# Substitutions in a minibinder against a Solitalea ADP-ribose pyrophosphatase

A phenylalanine at the end of a helix marks the site studied here on ADP-ribose pyrophosphatase from Solitalea. Aliphatic and acidic side chains lie nearby, and a serine-containing loop follows it. A 75-residue minibinder faces this surface with its second and fourth helices.

Target sequence: MKHKIRPSIVLLNNDSVLLMKYIYGGTEVYGLPGGNPEVGESLQQAVVRELKEELGLTIEIDDLLFVAETHRVEKQEVVVHNIFAGKIVAGVPVLNAIHTSALSAEWINVDDLDDKNLYPNIGAEIKILFGFGSSDRTTYLGNINQQWF

Starting binder sequence: QPPQPISAIIDRNAGSLKEAVRAVIAEMRRHPEESLASVEELRRDRNLSPAARAFIERFGRLLALPIRGYIARNQ

Predicted structure:
């Protein structure tokens, strides 16, 4: 059984969220930007580094919004997602194919998140939070129902 | 528009999680204090429909937290 920690970020532009698009076996999957920490990094440092490397973005990390677990039984793997709020302070998202396998970075309207195969699958939770503005409290979502790809 | 019980909104939209979430958010923005009270009552109600029970189990805590902040900011 492997346990991994994956920090990621919810970045807003108006009513849209920045997502990374992948295609696996002909299926589109949209993931939150982020990635695994390197030795010596905090989770926030990993997100800052990954956004710069993958998208050329300088970001500011705000509060931790969610902690969620995805369980992939056939790989005996659990990922503990640590999902931060934040904002872009410099740059425009430009995909760097050397540093990511994503096909594109896209602004997806919050109202369209339920139409996407999301990783982690927290579109409804993001919609609820955006409906009321930010919260200064972290929500532990537990083991979430992930559609695997 | 007058306040609606959160359970009634959920039950009216039992066939679509997307529409239930959208409709609940809309009601809570229109009537935040009444909706907060309704959510808190539903979290301890033993007689909910299956749809309302599932919705509150997944989202009840998440709904309550940000709505308190919204009320405070808009007073």

All structures and changes in binding described here come from computation, not measurement. Each mutant is compared with the template, the best design up to that point.

## 1. Val21Glu

Predicted affinity falls with Val21Glu. In the template, this helix 2 valine rests against target Ile128, whereas the mutant cannot be placed on the target with confidence. The likely cost is that of putting a carboxylate against a hydrocarbon side chain.

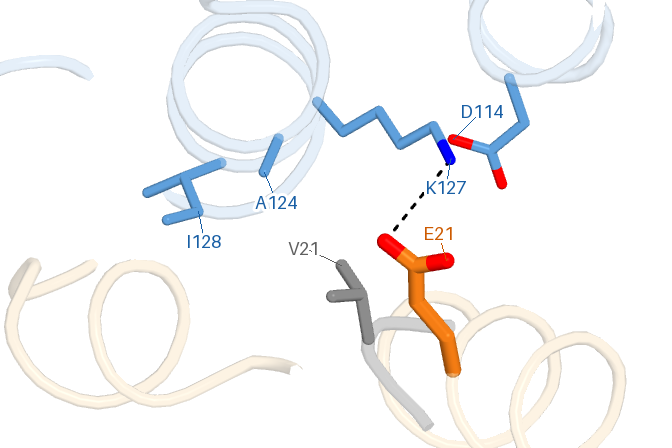
Val21Glu, with the old side chain in gray, the new one in orange, and target Asp114, Ala124, Lys127 and Ile128 in blue. Only one of the repeated predictions is pictured each time, with dashes for its possible hydrogen bonds; the text goes by what most predictions agree on, which may be fewer bonds.

## 2. Pro66Leu

Pro66Leu is predicted to improve binding greatly. The proline, in helix 4, contacts target Leu129 and Phe132; leucine keeps both and also reaches Ile128, Ser134 and Ser135. The gain may reflect this longer reach, the return of a backbone amide hydrogen to the helix, or both. This mutant becomes the template.

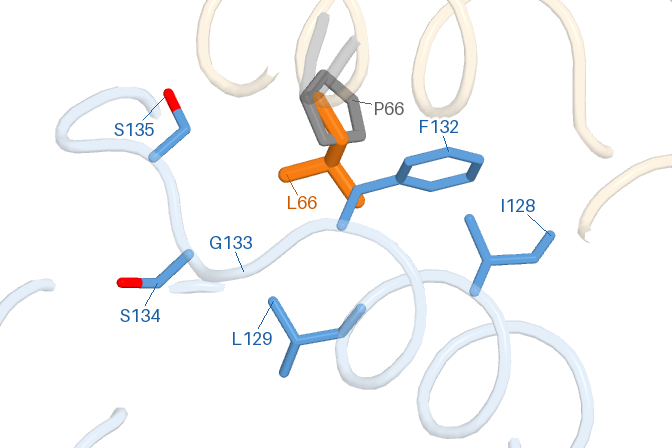
Pro66Leu beside target Ile128, Leu129 and Phe132 through Ser135.

## 3. Tyr70Glu

Tyr70Glu comes out far behind in the prediction. The helix 4 tyrosine lies against target Phe132, which glutamate only grazes. Binder Ile25 and Arg29 also lose their packing with that ring, although binder Lys18 gains a hydrogen bond to the backbone of target Asp111. The tyrosine appears to support a larger nonpolar enclosure around Phe132.

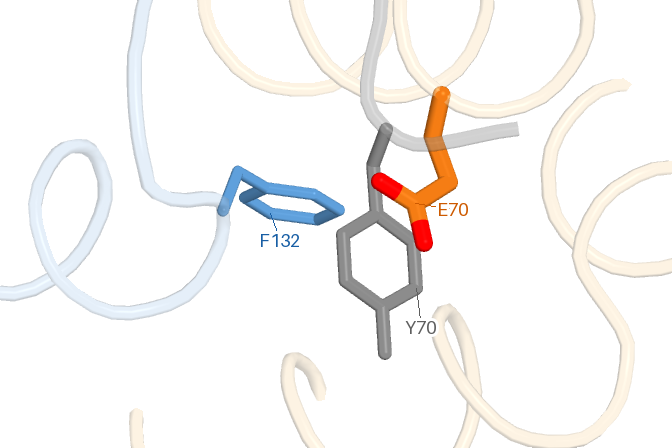
Tyr70Glu next to target Phe132.

## 4. Arg29Val

With Arg29Val, predicted binding is much weaker. From helix 2, arginine touches target Phe132 and donates a hydrogen bond to the backbone of Gly131. Valine retains the ring contact but has no side-chain donor, which suggests that the hydrogen bond is an important part of this position's contribution.

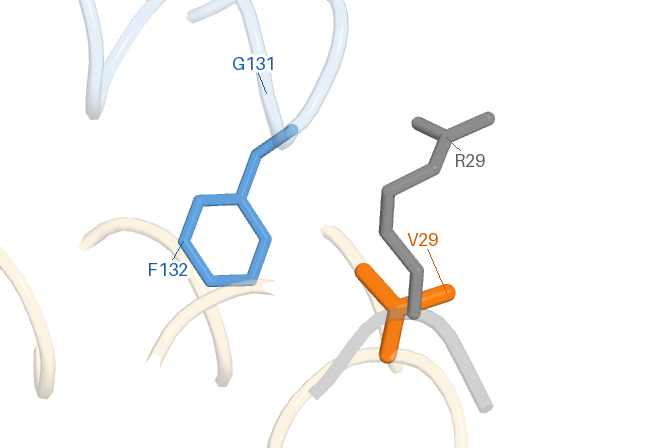
Arg29Val with target Gly131 and Phe132.

## 5. Leu66Gln

Leu66Gln leaves predicted affinity about the same. Glutamine stays against target Leu129 and Phe132, gives up Ile128 and Ser134, and forms a hydrogen bond with Ser135. The polar bond may compensate for the lost packing, or the earlier gain may owe much to removing proline. Leucine is retained.

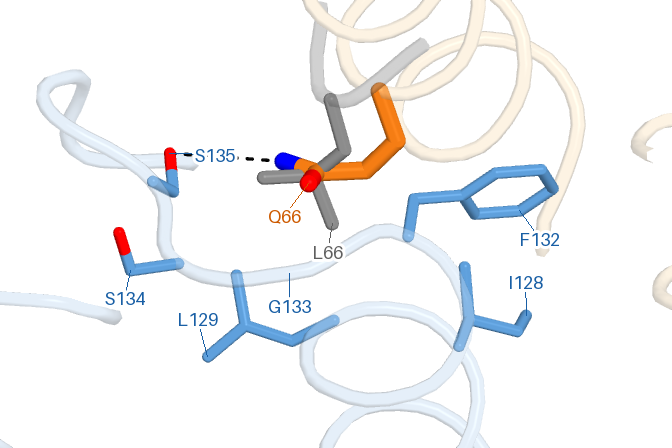
Leu66Gln among target Ile128, Leu129 and Phe132 through Ser135.

## 6. Leu65Thr

Leu65Thr finishes level with the template in the prediction. This helix 4 leucine meets Ser135 and Arg137 in the target loop. Threonine keeps only Arg137, while binder Arg61 gains a hydrogen bond to the backbone of target Tyr140. These polar loop residues seem not to require a large hydrophobic partner. The template is unchanged.

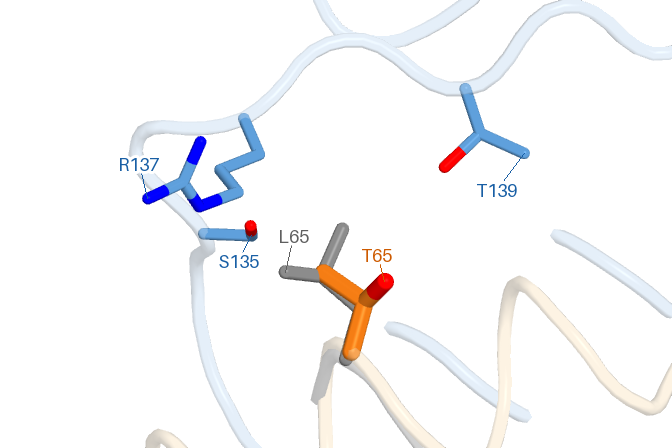
Leu65Thr facing target Ser135, Arg137 and Thr139.

## 7. Met28Phe

Met28Phe is predicted to impair binding severely. Both side chains reach target Phe132 from helix 2, but in the mutant, binder Ile25 and Arg29 no longer pack against it. A rigid ring here probably crowds the space around Phe132, disturbing its neighbors more than the aromatic contact can repay.

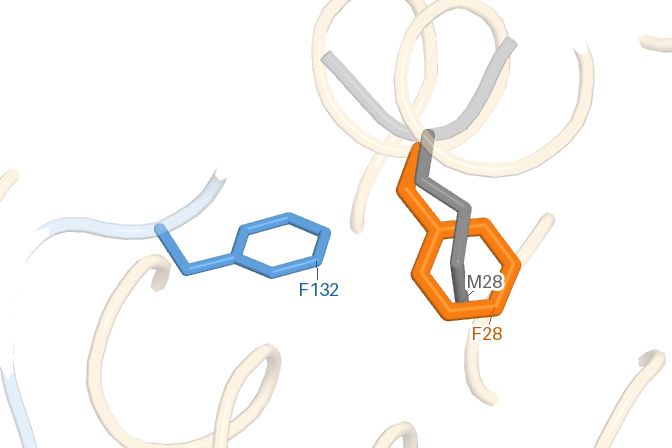
Met28Phe alongside target Phe132.

## 8. Met28Gly

Predicted affinity rises with Met28Gly. Methionine lies against target Phe132 and glycine scarcely meets it, so direct contacts do not explain the gain. Together with Met28Phe, the result suggests that less bulk here lets the target ring settle among the other binder side chains. The template now carries Met28Gly and Pro66Leu.

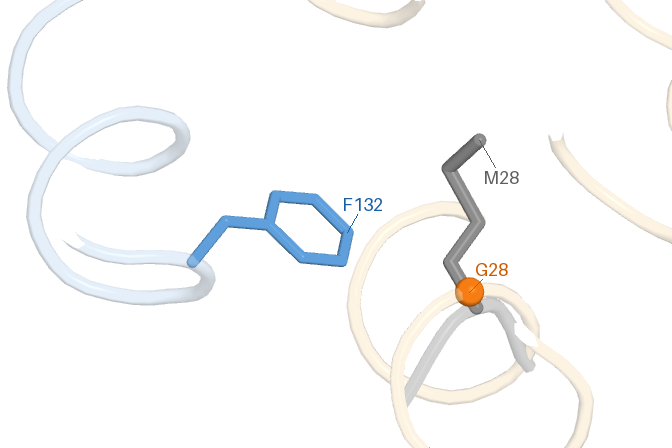
Met28Gly alongside target Phe132.

## 9. Leu65Ala

Predicted binding is essentially unchanged by Leu65Ala. Leucine's contacts with target Ser135 and Arg137 shrink to a marginal touch on Ser135. Since most of the side chain can go without evident cost, those contacts probably contribute little. The template keeps leucine.

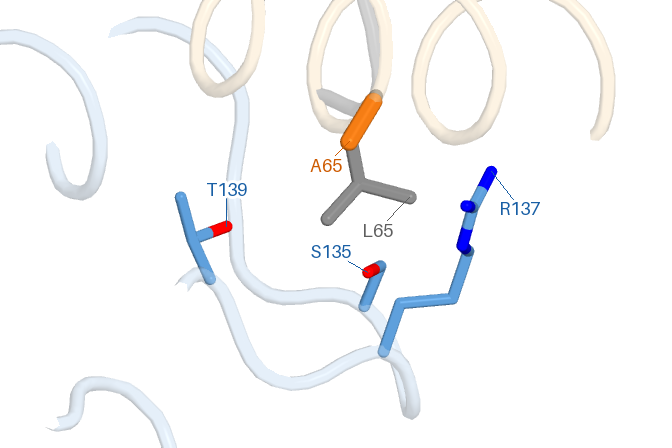
Leu65Ala opposite target Ser135, Arg137 and Thr139.

## 10. Lys18Arg

Lys18Arg comes out neither ahead nor behind in the prediction. The helix 2 lysine contacts target Asp114. Arginine keeps that contact and adds salt bridges to Asp114 and Asp115, plus a hydrogen bond to the Asp111 backbone. Competition from water may offset the value of these polar interactions. The substitution is not carried forward.

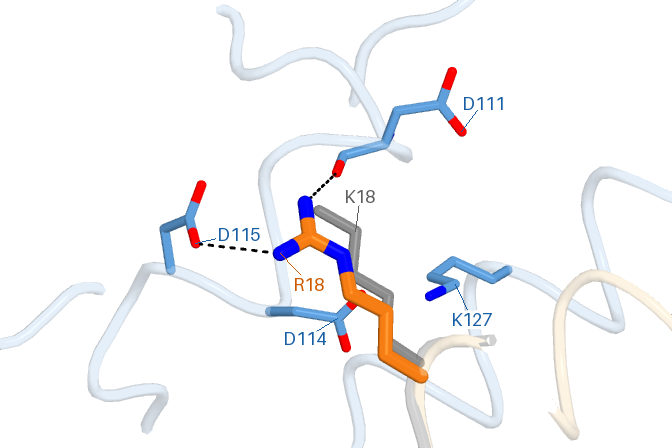
Lys18Arg near target Asp111, Asp114, Asp115 and Lys127.

## 11. Leu65Thr

Leu65Thr, now made on the template containing Gly28, again has little effect on predicted affinity. As before, threonine holds target Arg137 and loses Ser135. The tolerance of this position thus extends to both backgrounds, and leucine remains in place.

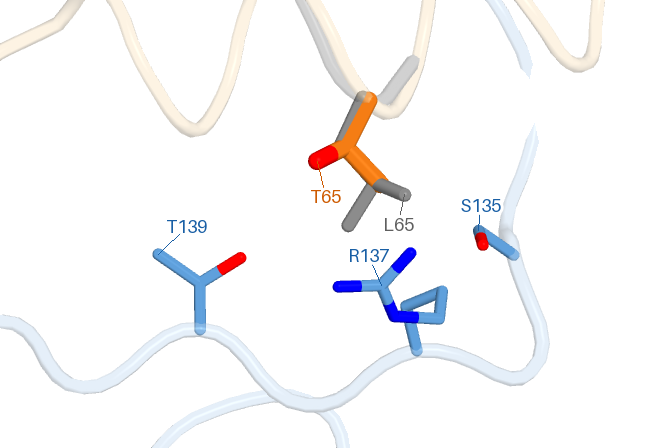
Leu65Thr with target Ser135, Arg137 and Thr139.

## 12. Phe59Lys

Predicted affinity falls sharply with Phe59Lys. The helix 4 phenylalanine covers Ala124, Glu125 and Ile128 on the target helix, and no reliable bound arrangement emerges for the mutant. Although lysine could in principle pair with Glu125, this patch appears to need the broad nonpolar surface that the ring supplies.

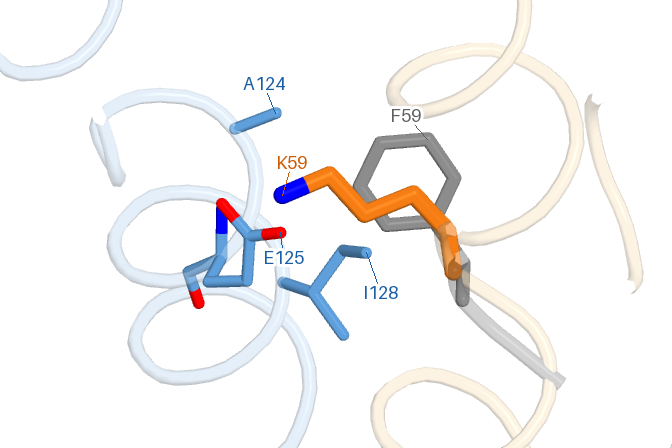
Phe59Lys laid onto the template's pose, with target Ala124, Glu125 and Ile128.

## 13. Leu66Tyr

Leu66Tyr roughly matches the template in predicted binding. Tyrosine preserves leucine's contacts with target Ile128, Leu129, Phe132 and Ser134 and adds Gly133 and Ser135. Elsewhere, binder Arg73 gains contact with target Gly133, while binder Phe59 loses target Glu125. Three quite different side chains perform alike here, consistent with proline's removal being what matters most. Leucine stays.

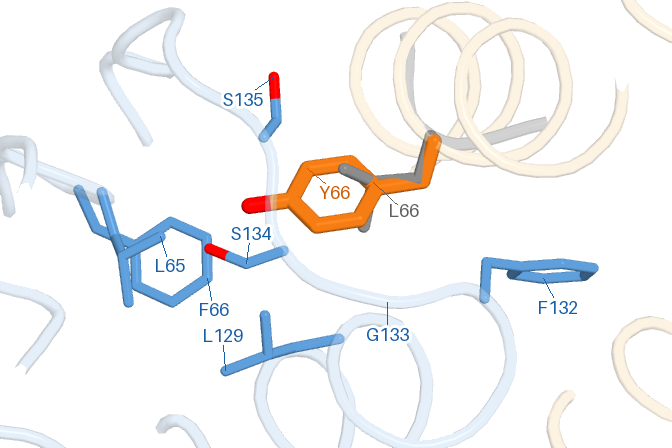
Leu66Tyr in the binder, with the target's Leu65, Phe66, Leu129 and Phe132 through Ser135.

## 14. Arg73Gln

Predicted binding is far weaker with Arg73Gln. The helix 4 arginine forms hydrogen bonds to the backbone of target Phe132 and Ser134, where the helix gives way to the loop. The mutant's position on the target is uncertain. Glutamine, shorter and uncharged, presumably cannot bridge the same carbonyl oxygens.

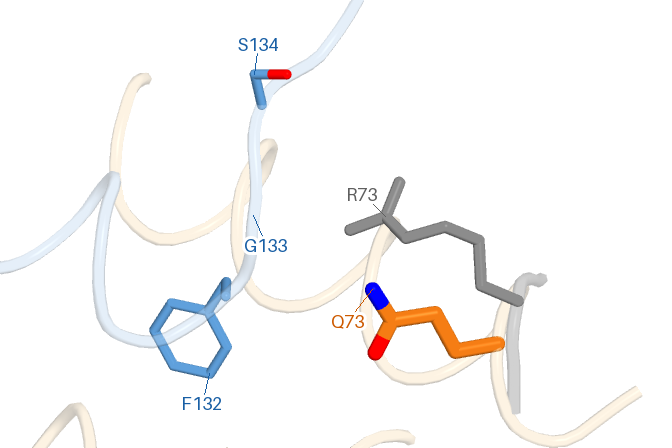
Arg73Gln superimposed on the template's pose, with target Phe132, Gly133 and Ser134.

## 15. Leu62Ala

Leu62Ala lands far behind the template in the prediction. From helix 4, leucine spans target Phe66, Glu125, Ile128 and Thr139, linking a strand, a helix and a loop. Alanine only brushes Thr139, and binder Leu65 loses its contact with target Ser135. The truncation probably leaves a gap in the interface.

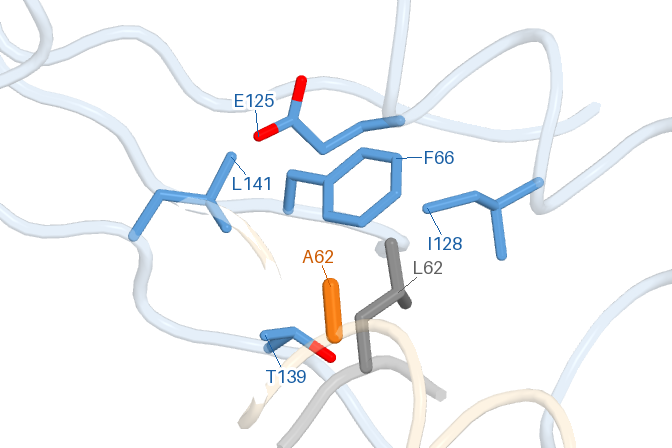
Leu62Ala amid target Phe66, Glu125, Ile128, Thr139 and Leu141.

## 16. Arg61Lys

Arg61Lys makes no appreciable difference to predicted affinity. The helix 4 arginine donates a hydrogen bond to the backbone of target Tyr140, whereas lysine has no persistent partner on the target. That bond therefore seems dispensable, at least while the positive charge is preserved. The template keeps arginine.

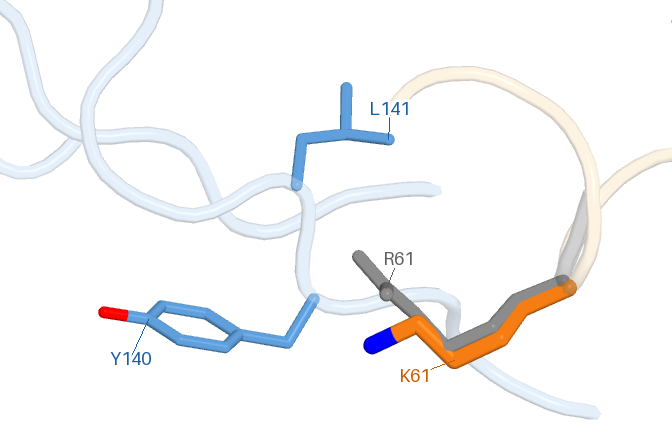
Arg61Lys near target Tyr140 and Leu141.

## 17. Ile25Tyr

Ile25Tyr is predicted to impair binding substantially. The helix 2 isoleucine fits against target Lys127, Ile128 and Phe132; tyrosine keeps Phe132 but exchanges the other two for Gly131. New salt bridges from binder Lys18 and Arg22 to target Asp115 and Asp111, respectively, do not make up the difference. The ring is probably too large to sit where isoleucine does.

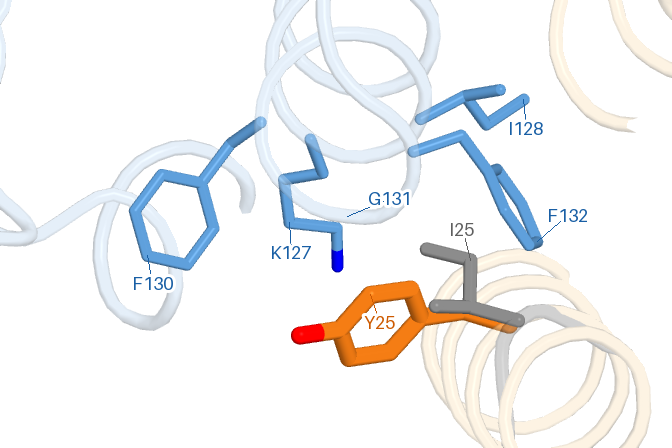
Ile25Tyr beside target Lys127, Ile128 and Phe130 through Phe132.

## The final design and what the target favors

The best design combines Met28Gly and Pro66Leu. Its predicted binding is much stronger than that of the starting binder, and its interface is modelled with confidence.

Final binder sequence: QPPQPISAIIDRNAGSLKEAVRAVIAEGRRHPEESLASVEELRRDRNLSPAARAFIERFGRLLALLIRGYIARNQ

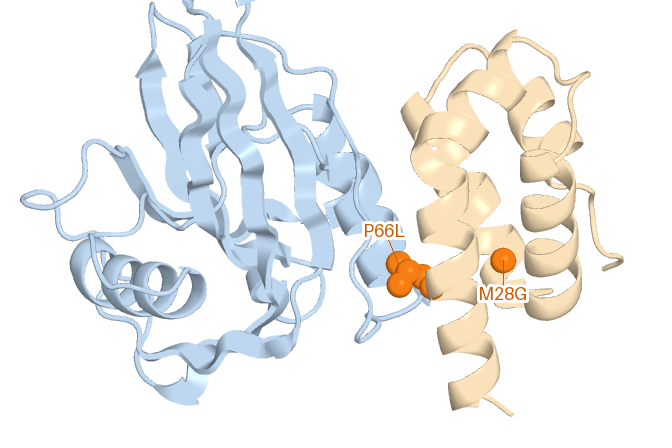
The final complex, with the target in pale blue, the binder in pale orange, and the Met28Gly and Pro66Leu substitutions as orange spheres.

The predictions favor a closely fitted nonpolar surface around target Ile128 and Phe132. Binder Ile25 and Leu66 touch both residues, Phe59, Leu62 and Leu63 gather at Ile128, and Ile67 and Tyr70 meet Phe132. The preferred choices are medium aliphatic side chains at binder positions 25 and 62 and aromatic rings at 59 and 70; positions 63 and 67 are untested. Valine is favored over glutamate at 21, although it is not among the final design's steady contacts.

At binder position 66, leucine, glutamine and tyrosine serve about equally, and proline is the residue to avoid. At 28, the predictions favor leaving room, with glycine ahead of methionine and phenylalanine far behind.

Among polar groups, the predictions favor arginine at binder positions 29 and 73, where it reaches the target backbone around the end of the helix. Positions 18, 61 and 65 tolerate the substitutions tried, and extra salt bridges to the target's aspartates bring no evident gain. Predicted affinity is best preserved by keeping these two arginines and by avoiding new charges in the nonpolar patch, aromatic bulk at 25 or 28, and truncation at 62.